# Minibinder substitutions against leucine dehydrogenase

The target is leucine dehydrogenase from the FCB group.

Target sequence: MQNSNASLFEMMGQFGHQNLLFCNDEAVGLKAIVAIHDTTLGPAIGGVRMLPYNTTEEAIEDALRLSKAITYKAAVAGLNLGGGSAIIIGNHRTDKTEILLRRLGQFVEGLNGNFIASIDVGTTQKDLEYIHTETNYVAGLPESLNGGGDTTIFAARGVFYGIKAAIKELYGDDSLAGRKVAVQGVGSVGEHLVAMLRNENARVYVSDMTEERQNENCSQV

Starting binder sequence: DGWIFVNLGDSDSYDEFVSKYPPDEGSIYVFPTDDDDPPTDFPKGSIVVYVDPDDPDDIRFIYVR

In silico complex, binder last:
Amino acid sequence: MQNSNASLFEMMGQFGHQNLLFCNDEAVGLKAIVAIHDTTLGPAIGGVRMLPYNTTEEAIEDALRLSKAITYKAAVAGLNLGGGSAIIIGNHRTDKTEILLRRLGQFVEGLNGNFIASIDVGTTQKDLEYIHTETNYVAGLPESLNGGGDTTIFAARGVFYGIKAAIKELYGDDSLAGRKVAVQGVGSVGEHLVAMLRNENARVYVSDMTEERQNENCSQV
Amino acid sequence: DGWIFVNLGDSDSYDEFVSKYPPDEGSIYVFPTDDDDPPTDFPKGSIVVYVDPDDPDDIRFIYVR
Repeated sequence: MQNSNASLFEMMGQFGHQNLLFCNDEAVGLKAIVAIHDTTLGPAIGGVRMLPYNTTEEAIEDALRLSKAITYKAAVAGLNLGGGSAIIIGNHRTDKTEILLRRLGQFVEGLNGNFIASIDVGTTQKDLEYIHTETNYVAGLPESLNGGGDTTIFAARGVFYGIKAAIKELYGDDSLAGRKVAVQGVGSVGEHLVAMLRNENARVYVSDMTEERQNENCSQV
Repeated sequence: DGWIFVNLGDSDSYDEFVSKYPPDEGSIYVFPTDDDDPPTDFPKGSIVVYVDPDDPDDIRFIYVR
């Protein structure tokens, strides 16, 4: 914010944002920003993103860009929703607690339905369950608002490149050819990962005990 | 002889996974980062990799020395 060539209100005006709300509670370590771009078509919906931003200005810019993008995606898809976003500044591996997430939920409740929280980078379904203990304004994003991508393929790619990074660190090259890989996986993430591993000529062994139980629960006659 | 063990699991415990694929020297174990308890019984020379399925660029390595 400091040393910017444009004031915060100039940025909000350029993108058409209605609200930018700062949520602070030092006792639980909550530093969050909620952006509401436009509610003309309906309430704003957006993900709760938690990342260790280097500056507050980076977090503000991300909040503004994410919320605006969702407004336009919802309009293109014909949905009666506006765009929003919630940004938590912090490391989701070390700073994320139940108390922090419930505190965010109290801030969301205070928005009186103008913002509906969903999952984004750094938060999980369980995290949104903690938020949900304090507010009913929690929902899954419609598929058309997820940036057009299958999130399980991104998860599989992360695991795949993590494996290659580990092999390079341990053995000095990242070749998977002939290496033994045992995957205990479920659903789409496991399927995507196995395909990537086999394409690299790894010897892949799959355990799908969890997938068998899921299939029995969901589709057995 | 190094195995790569990947647990993309849901409700399976570490103990169940490790009993199927017992640790070996030079093994690589890969877990989702939702489980914050690092494994403590891997042999020397193993690598444990935590990958956040919701942030695939967030990868953490633990070298068992």

All structures and binding effects here are computational predictions, with no experimental measurement behind them.

## Trial 1: W3Q

The binder's Trp3, in its first strand, rests against Lys180, Val181, Ala182 and Tyr205 on the target's strands. The predicted call on W3Q is that it greatly reduces binding, so the starting design remains the running best.

The variant has no reliable bound model. Glutamine is smaller and more polar than tryptophan, and probably cannot replace the broad ring that covers this patch.

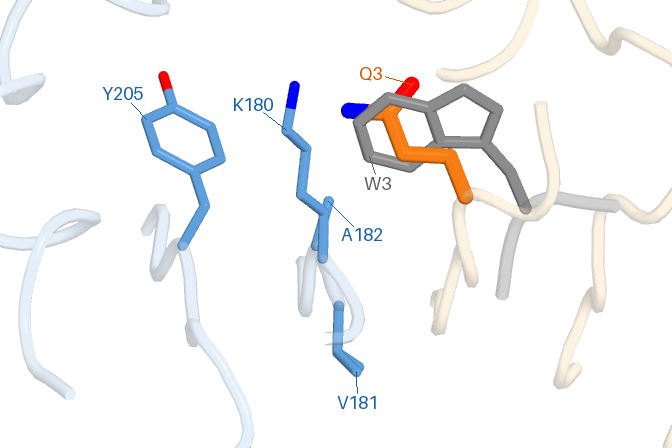
W3Q beside target Lys180, Val181, Ala182 and Tyr205, with the old side chain in gray, the new one in orange and target residues in blue. Dashes in these pictures mark polar contacts in a single prediction; only those that persist from model to model count as bonds in the text.

## Trial 2: I4W/F17S/I28F

The binder's Ile4, in the first strand, touches target Ile163, Ile167, Arg179 and Val181, and forms backbone hydrogen bonds with Lys180 and Ala182. Its helix residue Phe17 meets target Gln184, and its second-strand Ile28 lies against target Ala166, Ile167 and Leu170. What I4W/F17S/I28F does is sharply reduce predicted binding, and the set is dropped.

No dependable placement on the target emerges. Larger rings at positions 4 and 28 may crowd the target helix, while serine removes hydrophobic bulk at 17, but their effects cannot be separated.

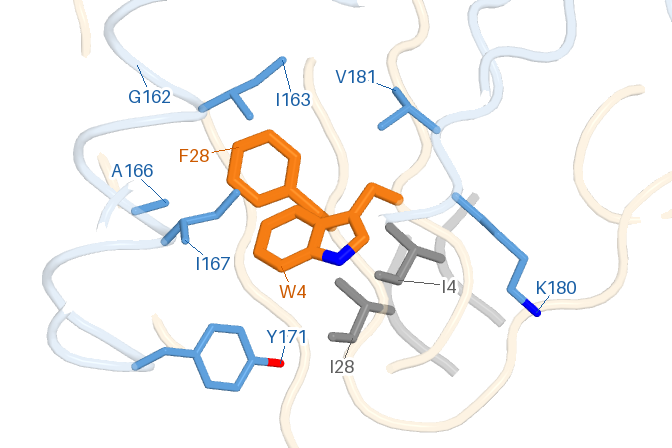
I4W and I28F with nearby target residues, including Ile163, Ala166, Ile167 and Val181.

## Trial 3: V64I

Val64, in the binder's fourth strand, has no lasting contact with the target. With the running best as the baseline, V64I keeps predicted affinity about level and is not adopted.

Ile64 stays off the target too, which likely explains why its extra carbon matters little. Elsewhere, binder Asp55 gains a salt bridge to target Arg93 and binder Ile59 reaches target Tyr161, while binder Leu8 loses touch with target Gly185.

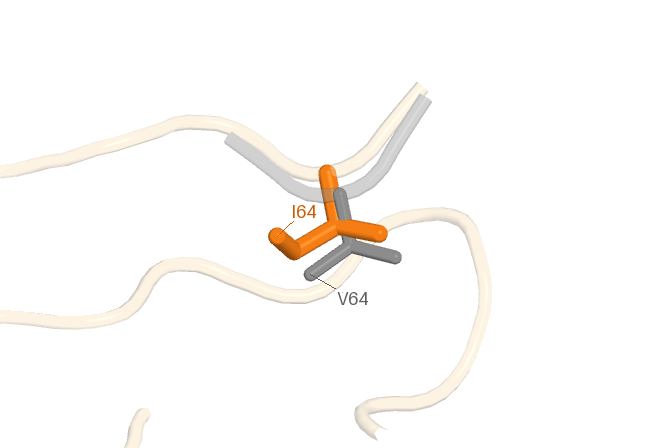
V64I with the two designs superimposed and no target residue close enough to draw.

## Trial 4: L8H

Leu8, in the loop after the binder's first strand, nestles against target Val183, Gly185 and Val189, and its backbone hydrogen-bonds to that of Gln184. Predicted binding for the L8H variant shows a loss relative to the running best, so leucine stays.

The modelled complex is too uncertain to read contacts from. A flat, polar imidazole is probably a poor match for a site lined with valines.

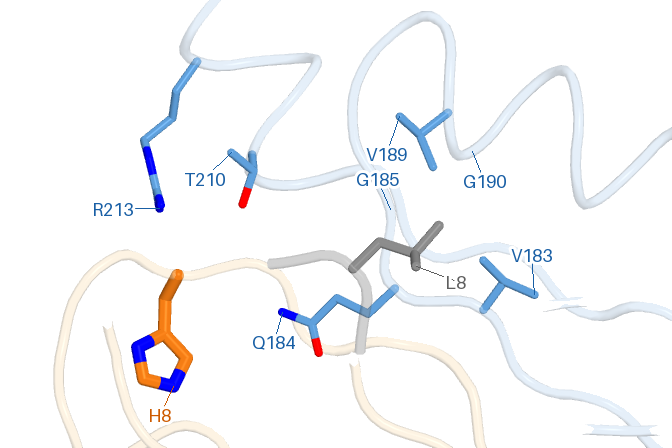
L8H with the two designs superimposed, near target residues including Val183, Gln184, Gly185 and Val189.

## Trial 5: D1N

Asp1, at the binder's N-terminus, only grazes target Lys180. D1N yields a binder predicted to grip the target about as firmly as the running best, and it is not kept.

Asn1 grazes the same lysine, and binder Asp58 loses its salt bridge to target Arg93. The negative charge at position 1 appears to contribute little.

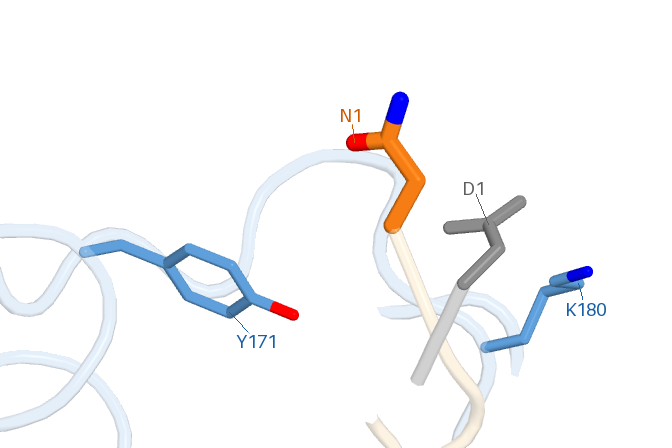
D1N near target Tyr171 and Lys180.

## Trial 6: V6T/D10N/Y21L

The binder's first-strand Val6 touches target Val183 and makes backbone hydrogen bonds to Ala182 and Gln184. In the binder's loops, Asp10 has no regular target partner and Tyr21 leans on target Ala182. The prediction for V6T/D10N/Y21L is reduced binding, and the set is discarded.

The variant cannot be placed on the target with confidence. Threonine may be costly because it puts a hydroxyl into a nonpolar contact, although either accompanying substitution could also be responsible.

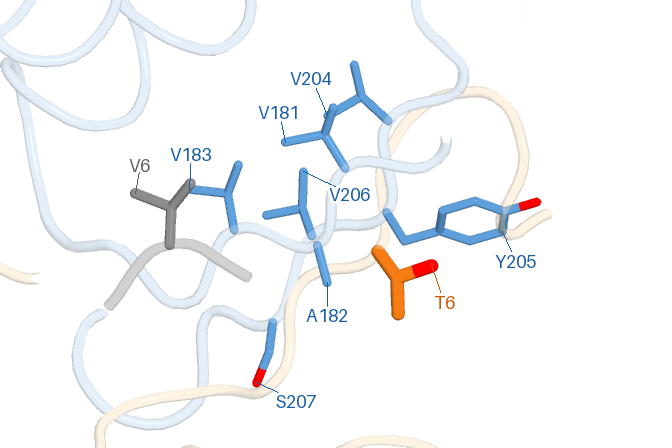
V6T with the two designs superimposed, near target residues including Val181, Ala182 and Val183.

## Trial 7: N7F/S13A/Y63R

The binder's first-strand Asn7 brushes target Gln184, its helix residue Ser13 makes no consistent contact, and its fourth-strand Tyr63 lies against target Glu169. What N7F/S13A/Y63R does is boost predicted binding, and this variant becomes the running best.

The binder shifts on the target. Phe7 settles against Gln184, Ala13 lightly touches that same residue, and Arg63 has no stable partner. Binder Gly9 gains a backbone hydrogen bond to Gln184, and binder Phe17 reaches target Ala182 and Ser207. Better coverage of the target strand is a plausible reason, but no single substitution can be credited.

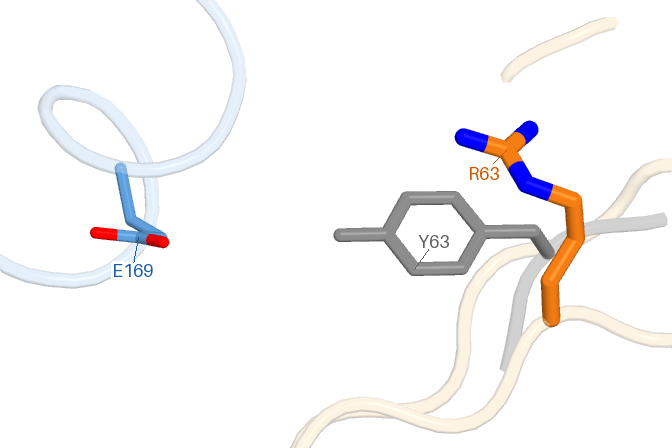
Y63R beside target Glu169.

## Trial 8: L8A

In the running best, binder Leu8 sits among target Val159, Val183, Val189 and Leu193, still bonded through its backbone to Gln184. Against that baseline, L8A greatly lowers predicted affinity and is rejected.

No trustworthy bound arrangement is found. Alanine can make the same backbone bond, so the likely cause is a methyl group too small to fill the hydrophobic pocket.

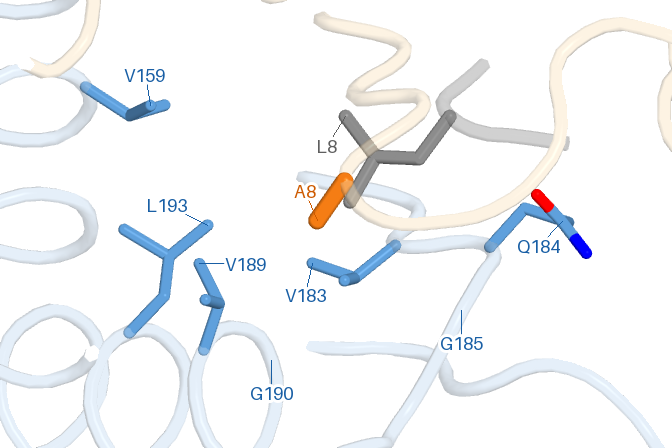
L8A among target residues including Val159, Val183, Val189 and Leu193.

## Trial 9: L8H

Histidine now replaces the binder's Leu8 in the N7F/S13A/Y63R background, where the leucine touches target Val159, Val183, Val189 and Leu193. The computed result for binding is a loss relative to the running best, and Leu8 is retained.

His8 keeps the backbone bond to Gln184 and touches Gly185, Val189 and Gly190, but leaves Val159, Val183 and Leu193. The binder shifts, bringing its Val6 against target Leu193. Together, the trials at position 8 suggest that the pocket needs both bulk and nonpolar character.

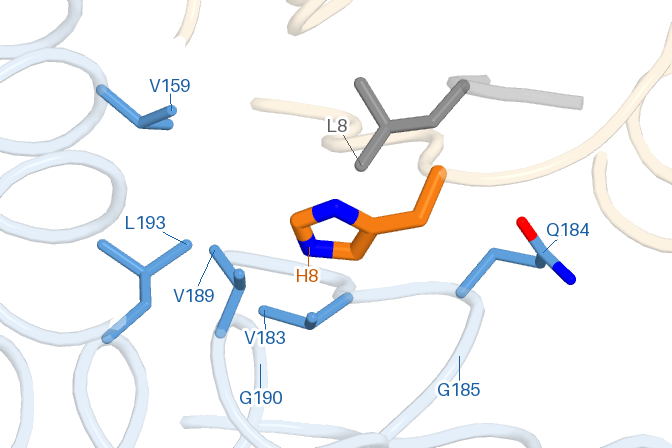
L8H among target residues including Val159, Val183, Gly185, Val189, Gly190 and Leu193.

## Trial 10: P32L

Pro32, in the binder's second strand, makes no sustained contact with the target. P32L yields a binder predicted to grip the target more firmly, and it becomes the running best.

Leu32 reaches target Ala155, Val159 and Val189, probably helping by extending the hydrophobic cluster around binder Leu8. As the binder repositions, its Ile47 gains contact with target Ala166 and Glu169, and its Val49 with target Gly162. Backbone hydrogen bonds from binder Gly9 to target Gln184 and from binder Gly26 to target Tyr171 are lost, a cost the added packing seems to outweigh.

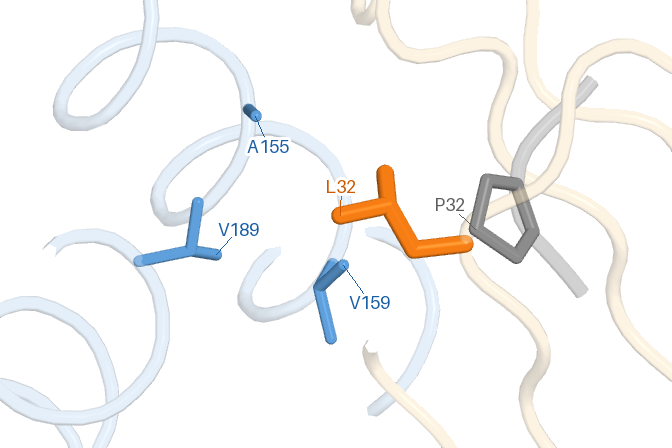
P32L with the two designs superimposed, beside target Ala155, Val159 and Val189.

## Trial 11: D41N

Asp41 lies in a binder loop with no persistent target contact. The predicted call on D41N is that it does essentially nothing to binding, so it is left out.

Asn41 finds no partner either. Removing a charge away from the interface presumably changes little for the target.

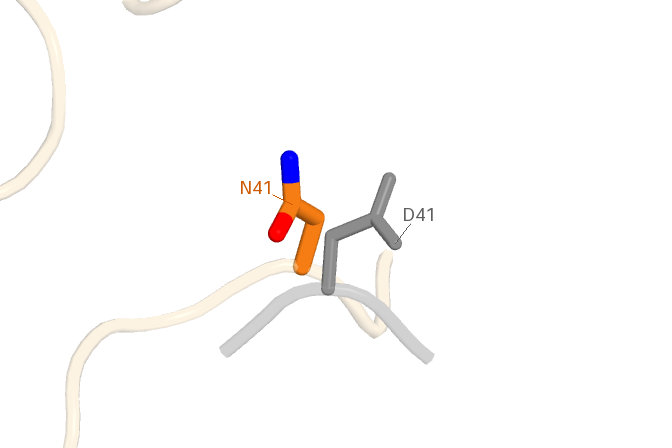
D41N, with no target residue close enough to draw.

## Trial 12: F5L

Phe5, in the binder's first strand, rests on target Ala182. What F5L does is leave predicted binding much as it was, and the running best stands.

Leu5 only skims Ala182. Binder Phe17 and Tyr21 pick up contacts with target Val183 and Ala182 respectively, and binder Gly9 regains its bond to target Gln184, which binder Phe7 stops touching. These adjustments may offset the smaller side chain.

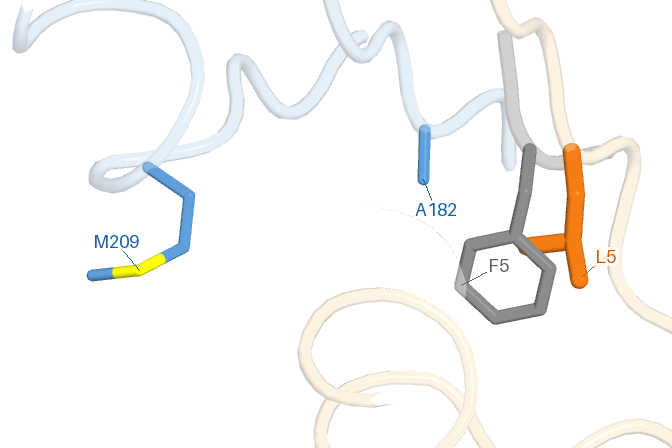
F5L near target Ala182 and Met209.

## Trial 13: F61L

Phe61, in the binder's fourth strand, lies on the target helix at Gly162, Ala165 and Ala166. With the running best as the baseline, F61L raises predicted affinity and is carried forward.

Leu61 keeps Ala165 and Ala166 and trades Gly162 for Glu169. Binder Arg63 gains a hydrogen bond to the backbone of Glu169, while binder Ile59 loses contact with target Gly158. Glycine and alanine make this helix face shallow, so a smaller side chain may let the binder's sheet sit more comfortably on it.

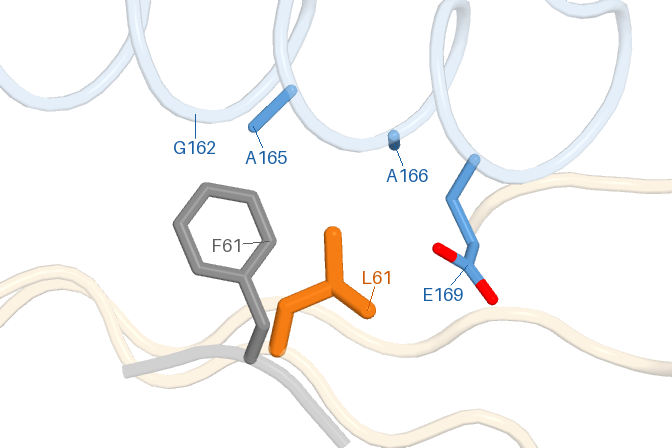
F61L against target Gly162, Ala165, Ala166 and Glu169.

## Trial 14: F5Y

F5Y adds a hydroxyl to the binder's first-strand Phe5, whose ring touches target Ala182. Predicted binding for this variant is roughly at parity with the running best, so phenylalanine stays.

Tyr5 makes the same contact, and its hydroxyl gains no target partner. Since leucine is also tolerated, this position seems undemanding about which sizeable side chain it carries.

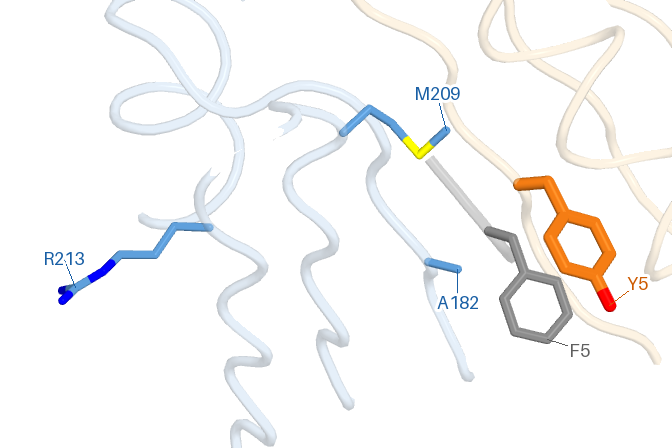
F5Y near target Ala182, Met209 and Arg213.

## Trial 15: G2R

Gly2, just before the binder's first strand, hydrogen-bonds through its backbone to target Tyr171. G2R yields a binder expected to hold the target about as firmly as the running best, and it is not taken up.

Arg2 lies against target Leu170 instead, and the salt bridge between binder Asp52 and target Arg93 disappears. The new packing may roughly balance the lost polar contacts.

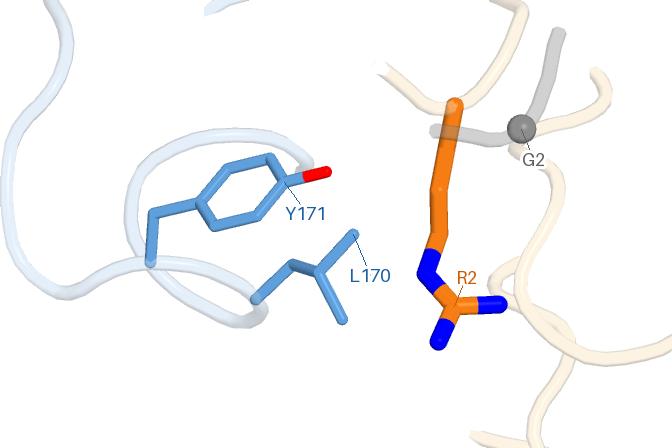
G2R beside target Leu170 and Tyr171.

## Trial 16: S46N

Ser46, in the binder's third strand, does not regularly touch the target. The prediction for S46N is no real change in binding, and serine remains.

Asn46 also stays clear of the target. Binder Asp52 again loses its bridge to target Arg93, which suggests that this pairing carries little weight.

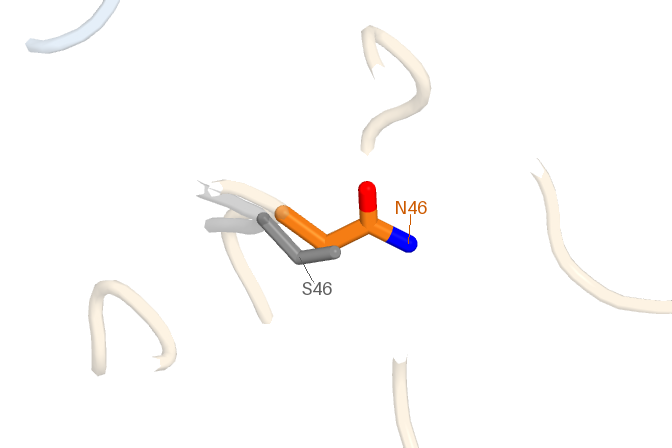
S46N, with no target residue close enough to draw.

## Trial 17: Y29F

Tyr29, in the binder's second strand, has no enduring target contact. What Y29F does is leave modelled binding about where it was, so it is not carried forward.

Phe29 remains off the interface, although neighbouring binder Val30 gains a contact with target Ile163. The hydroxyl appears dispensable.

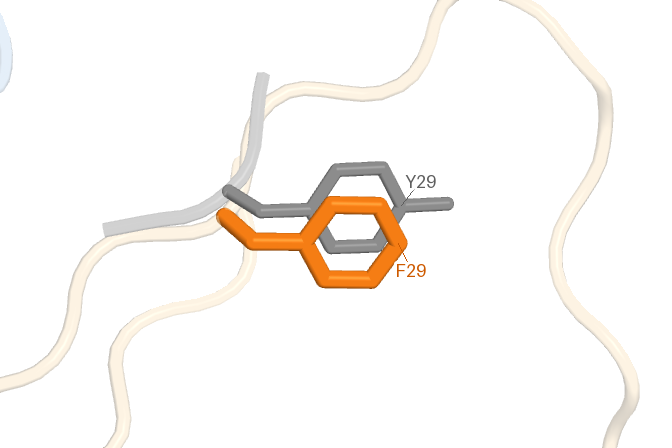
Y29F, with no target residue close enough to draw.

## Trial 18: I47L

Ile47, in the binder's third strand, meets target Ala166, Glu169 and Leu170. Relative to the running best, I47L keeps predicted affinity near baseline, and isoleucine is kept.

Leu47 holds Ala166 and Glu169 but lets go of Leu170. Binder Asp52 loses its bridge to target Arg93, and binder Arg63 its bond to the target's Glu169 backbone. The contacts do not explain why these losses cost so little.

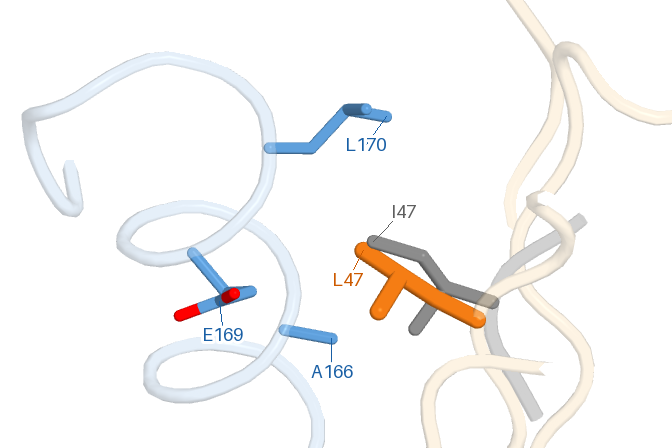
I47L beside target Ala166, Glu169 and Leu170.

## The final design

The best design overall comes from trial 13 and carries N7F/S13A/P32L/F61L/Y63R. It is predicted to bind far better than the starting design, and its interface is modelled with confidence.

Final binder sequence: DGWIFVFLGDSDAYDEFVSKYPPDEGSIYVFLTDDDDPPTDFPKGSIVVYVDPDDPDDIRLIRVR

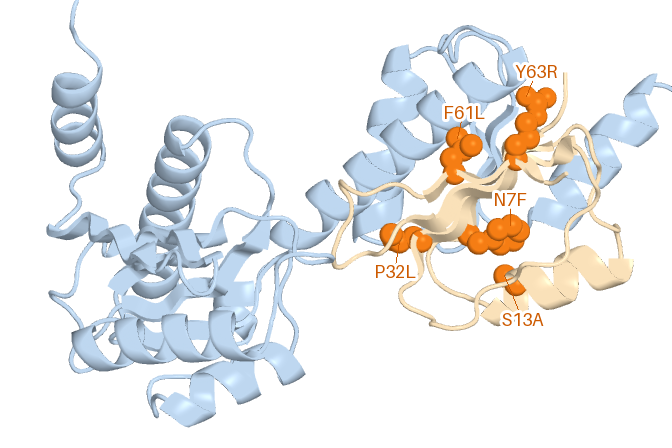
The whole final complex, with the target in pale blue, the binder in pale orange and the side chains that differ from the start as orange spheres.

## What this target wants from a binder

The predictions favor a binder strand paired with the target's Lys180 to Gln184 strand, through backbone hydrogen bonds from binder positions 4, 6 and 8. They favor a large aromatic at position 3, covering target Lys180, Ala182 and Tyr205, and leucine at 8, filling the pocket of target Val159, Val183, Val189 and Leu193. Another leucine at 32 extends that packing to target Ala155.

Along the target helix from Gly162 to Leu170, the models favor medium aliphatic side chains: leucine over phenylalanine at binder position 61, and isoleucine or leucine at 47. Binder Ile4, Val6 and Ile28 look worth keeping and Phe7, Ala13 and Arg63 worth including, though each is tested only in combination. Arg63 forms a salt bridge with target Glu169 in the final model.

The predictions argue against small or polar replacements at positions 3 and 8, and less certainly against bulky rings at 4 and 28 or a hydroxyl at 6. They show little to gain from conservative changes away from the interface, or from preserving salt bridges to target Arg93, which come and go with little computed effect.